Substitutions in a nanobody against a Parcubacteria serine hydrolase

The target is a serine hydrolase family protein from the Parcubacteria group.

Target sequence: MKKRVFIIHGWGGSPEGGCLPWLKSKLEKNNFEVIAPQMPNTEEPKIREWVPHLSKLVGSVDENTFFVGHSIGCQAIMRYLEKTGGKTGGALYLAGWFVLENLPEEEIEIAREWTETPIDLEKVKDATKNHVLIISDNDPFGGFEKNKEMFSRLGAKIIILPGAEHIEDRQLPVALEEILRIAH

Starting nanobody, numbered sequentially along the chain: EVQLVESGGGLVQPGGSLRLSCAASGFTFDGRYAIGWVRRAPGKGEELVARIYLFGSTTYYADSVKGRFTISADISKNTAYLQMNSLRVEDTAVYYCARYLIFGFVDDPNAIWGQGTLVTVSS

Every complex described here is a computer model, and every binding outcome is predicted rather than measured.

1. L101, in the nanobody's CDR3, rests against target E43. What does L101→H do? The candidate ranks far higher than the start and becomes the current lead. H101 keeps the contact with E43, adds packing on target W11 and G12, and hydrogen-bonds to target E107, while binder Y33 gains a hydrogen bond to E43. A compact polar ring probably suits this partly acidic site better than leucine, whose side chain cannot donate a hydrogen bond.

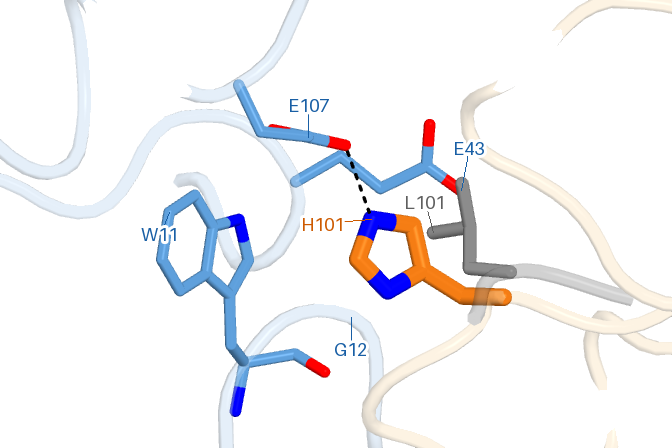
L101→H, with the old side chain in gray, the new one in orange, and target W11, G12, E43 and E107 in blue. Dashes in these pictures mark polar contacts in a single prediction; the text goes by what most predictions agree on, which may be fewer bonds.

2. Binder I102 lies against target P104 and F141. How does I102→A compare with the current lead? Predicted affinity is lower. Alanine still reaches F141 but loses P104, suggesting that isoleucine's bulk helps bridge these nonpolar rings.

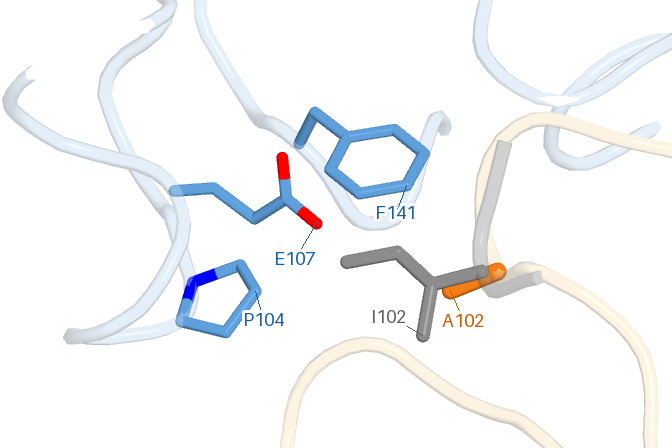
I102→A beside target P104, E107 and F141.

3. Binder H101 touches target W11, G12 and E43 and hydrogen-bonds to E107. Where does H101→Y rank? It scores below the current lead. Tyrosine hydrogen-bonds to both W11 and E107 but leaves E43, and binder Y33 and F103 lose contacts of their own. The larger ring may be accommodated at its neighbors' expense.

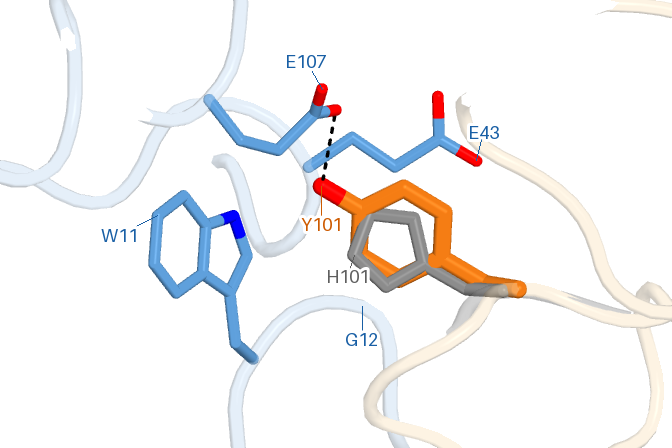
H101→Y among target W11, G12, E43 and E107.

4. N110 in CDR3 only grazes target G12 and E43. What follows from N110→F? The ranking is essentially unchanged, and the current lead keeps asparagine. Phenylalanine settles against target Q38, a contact that apparently offers little net benefit.

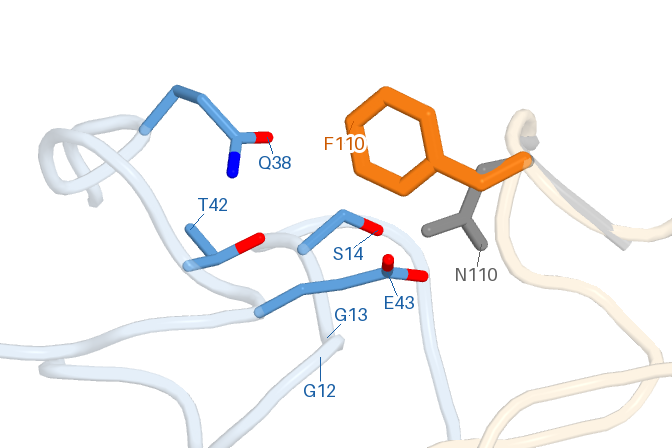
N110→F near target G12, Q38 and E43.

5. Y53 in CDR2 sits against target P140 and F141. How does Y53→N fare? The candidate ranks far lower, and the modelling yields no reliable placement of the nanobody. A small polar amide is presumably a poor replacement for a broad ring over this hydrophobic patch.

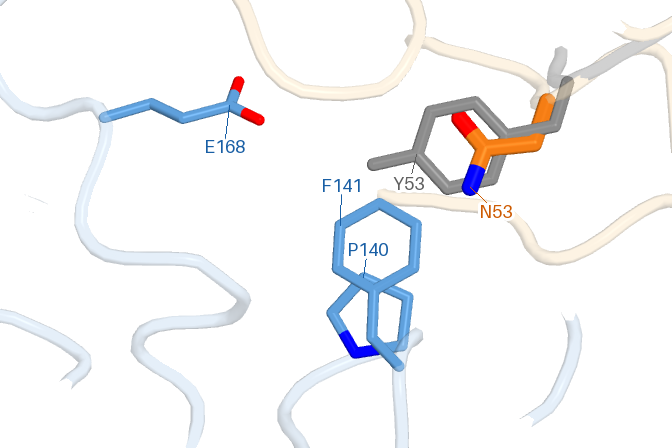
Y53→N with target P140, F141 and E168.

6. Binder F103 nestles among target W11, L100, L103, F141 and H166, while binder F105 meets target G17, G18, H70 and E168. What is the effect of F103→Y + F105→Y? Predicted affinity is far lower, and the bound arrangement is too uncertain to interpret. Burying added hydroxyl groups may be costly, but the loss cannot be assigned to either substitution alone.

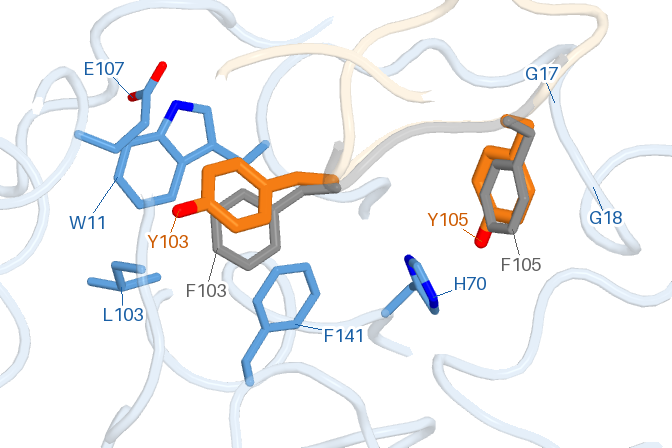
F103→Y + F105→Y amid target W11, G17, G18, H70, L103 and F141.

7. D108 in CDR3 touches target G13 and hydrogen-bonds to the S14 side chain and the backbone of S14 and G17. What happens with D108→S? The modelled interaction gets much weaker. Serine trades that network for a hydrogen bond to the backbone of target G12. A carboxylate can accept bonds from several donors in a loop, which a short hydroxyl side chain probably cannot match.

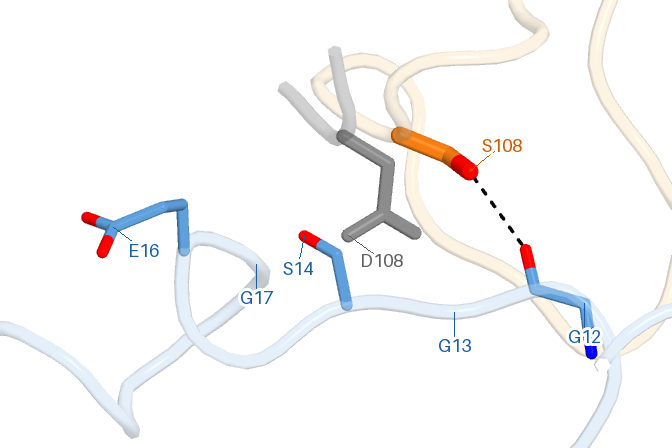
D108→S alongside target G12, G13, S14 and G17.

8. Binder Y53 covers target P140 and F141 in the current lead. How does Y53→L perform? It underperforms in silico, though less severely than asparagine. Leucine retains both contacts, while binder F103 loses touch with target L100. Together, the variants suggest that nonpolar character helps here and that a broad aromatic face helps more.

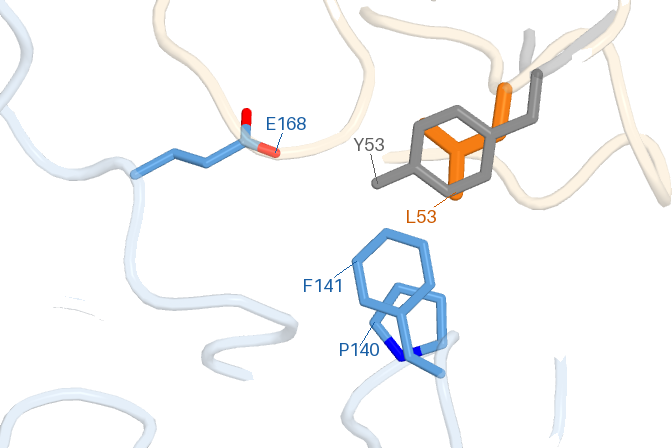
Y53→L with target P140, F141 and E168.

9. Binder H101 lies against target W11 and G12, between the acidic E43 and E107. What does H101→R bring? The candidate ranks lower. Arginine forms salt bridges with both glutamates but gives up the packing on W11 and G12. Histidine's advantage seems to be fit, since it alone of the residues tried here engages both that surface and the two acids.

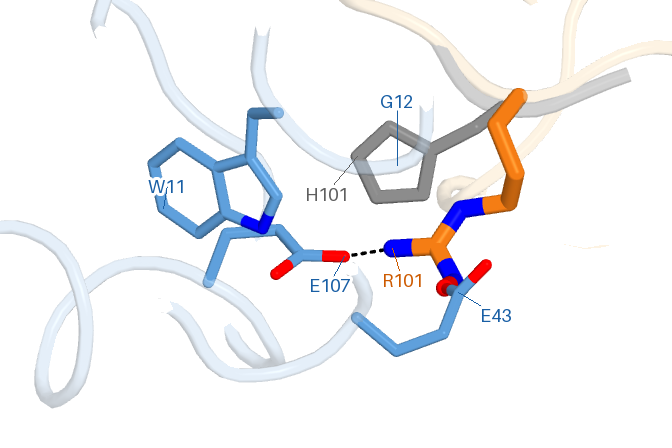
H101→R among target W11, G12, E43 and E107.

10. Binder D108 hydrogen-bonds to the target loop at S14 and G17. Where does D108→H place? It scores far below the current lead, with no dependable model of the bound state. Histidine is bulkier and lacks the negative charge, so it likely cannot reproduce aspartate's bonds to the loop.

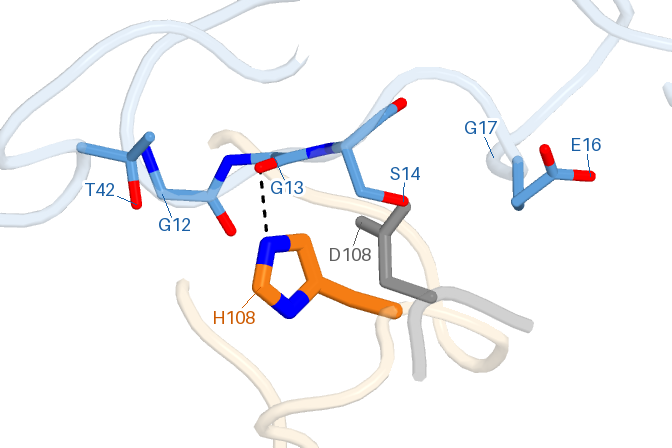
D108→H alongside target G12, G13, S14 and G17.

11. T58 in CDR2 has no consistent target contact, and P109 in CDR3 leans on target E16. What comes of T58→Y + P109→G? The pair outperforms the current lead in silico, and both substitutions are carried forward. Y58 packs against target N102 and hydrogen-bonds to it, while the G109 backbone bonds to target S14. Tyrosine's reach, glycine's flexibility or both could be responsible, as neither is tested alone.

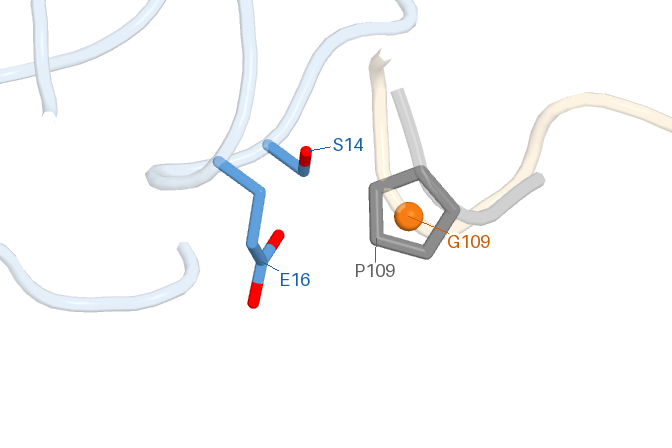
P109→G next to target S14 and E16.

12. Binder I102 spans target P104 and F141, and binder N110 now hydrogen-bonds to the backbone of target G12. How does I102→M + N110→Y compare? Predicted affinity is much lower. Methionine keeps the same partners, while tyrosine exchanges the G12 bond for contacts with target G13 and Q38. Binder H101 also loses a bond to the backbone of target W11. CDR3 may sit less well as a whole, though which substitution is responsible remains unresolved.

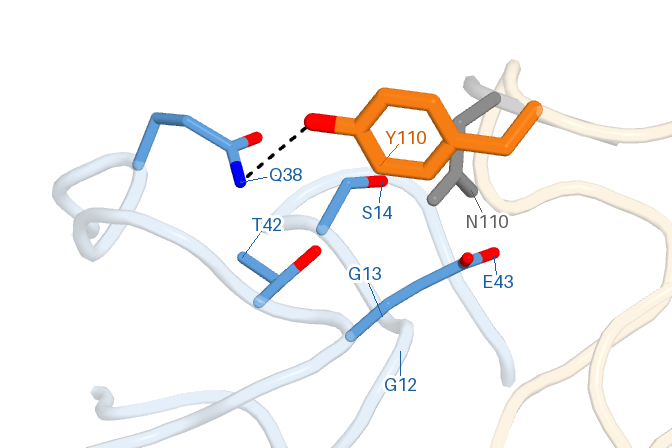
N110→Y near target G12, G13 and Q38.

13. Binder D108 now presses on target G13 and S14, bonding to the latter's backbone and side chain. What does D108→T do? The candidate ranks far lower. Threonine touches G13 without making those bonds, and binder G109 loses its own bond to S14. With serine and histidine also far behind, the site appears to call for aspartate's charge and shape.

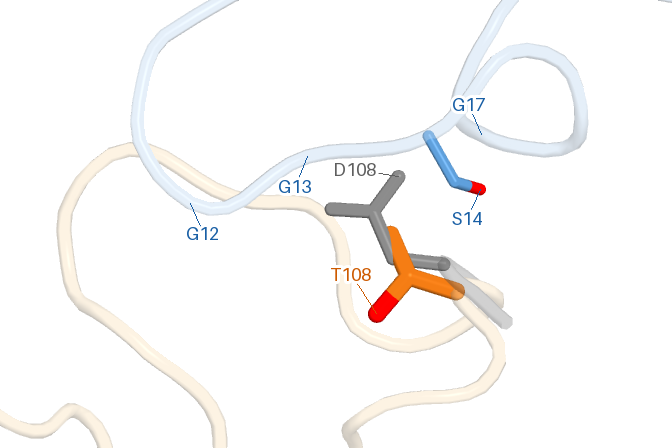
D108→T alongside target G12, G13, S14 and G17.

14. R32 in CDR1 lies along target E106 and E107. What is the result of R32→D? The modelled interaction gets far weaker. Aspartate still touches both glutamates, placing negative charge beside negative charge, so repulsion is the likely cause.

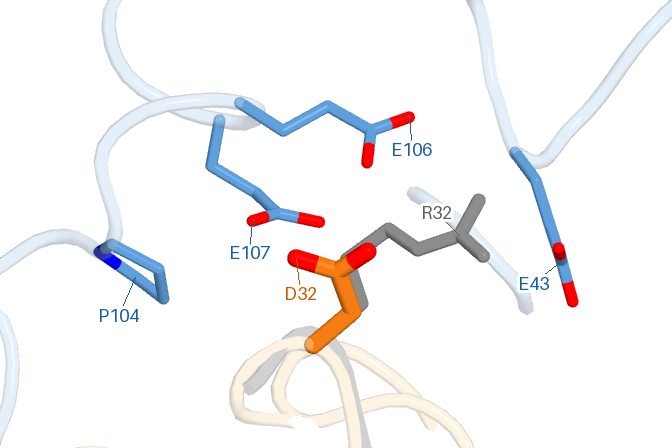
R32→D with target E43, P104, E106 and E107.

15. In CDR2, F55 contacts target N102, L103 and P104, and binder Y58 hydrogen-bonds to N102. How does F55→Y + Y58→K fare? It scores about level with the current lead and is not adopted. Y55 keeps L103 and P104, K58 meets target P140, and neither touches N102. Contact with N102 may be dispensable, or the two substitutions may offset each other.

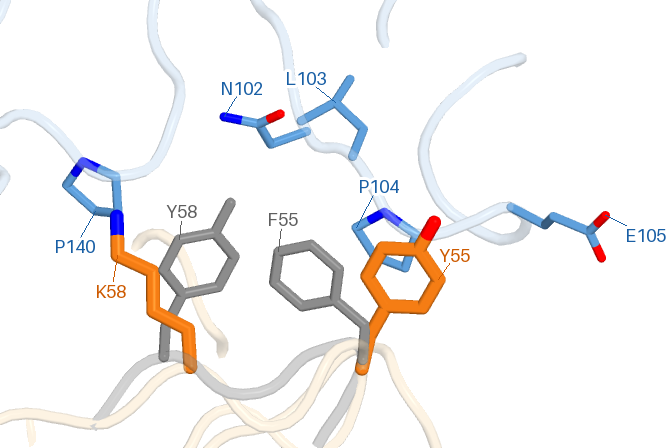
F55→Y + Y58→K beside target N102, L103, P104 and P140.

16. G56 in CDR2 makes no lasting contact with the target. Where does G56→N rank? It ranks higher and becomes the current lead. N56 has no stable target partner either, so its own contacts do not explain the gain. Elsewhere, binder Y58 gains a hydrogen bond to target E165, binder F105 reaches target L20, and binder H101 leaves target E43. An indirect effect on loop shape is possible.

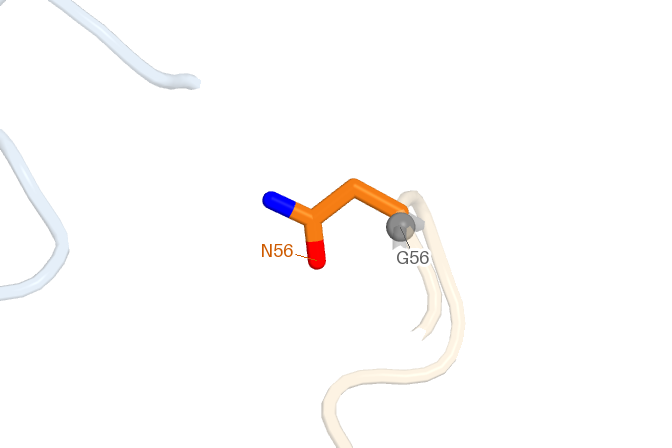
G56→N, with no target residue near enough to be drawn.

The best design overall carries G56→N + T58→Y + L101→H + P109→G. Its predicted affinity is far higher than that of the start, and its interface is modelled with confidence.

Final sequence: EVQLVESGGGLVQPGGSLRLSCAASGFTFDGRYAIGWVRRAPGKGEELVARIYLFNSYTYYADSVKGRFTISADISKNTAYLQMNSLRVEDTAVYYCARYHIFGFVDDGNAIWGQGTLVTVSS

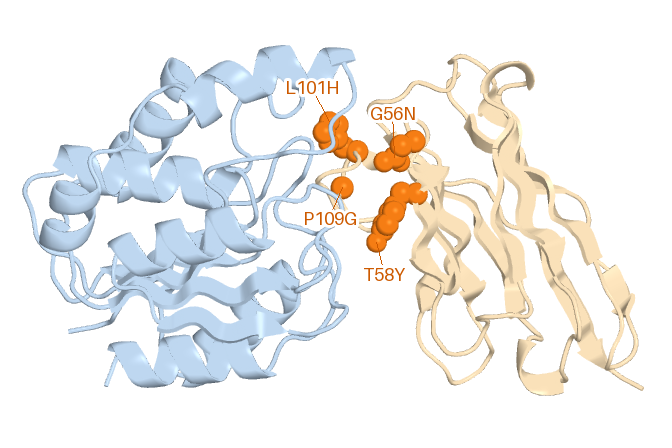
The whole final complex, with the target in pale blue, the nanobody in pale orange and the side chains that differ from the start as orange spheres.

The predictions favor an interface carried mainly by CDR3. They prefer histidine at binder position 101, packing on target W11 and bonding to E107, and aspartate at binder position 108, bonding to the target loop around S14. Nonpolar side chains supply the packing: binder I102 across target P104 and F141, and the phenylalanines at binder positions 103 and 105, which are tested only together.

Outside CDR3, they favor an aromatic ring at binder position 53 over target P140 and F141, and arginine over aspartate at binder position 32, facing target E106 and E107. Binder Y58 and G109 are favored as a pair, and N56 without a direct contact. Salt bridges from binder R51 to target E165 and E168, and from binder E46 and D107 to target R170, appear in the final model but are untested.

The changes to avoid, by these predictions, are replacing binder D108, putting an acid at 32, shrinking 53 or 102, enlarging 101, turning both CDR3 phenylalanines into tyrosines, and combining methionine at 102 with tyrosine at 110.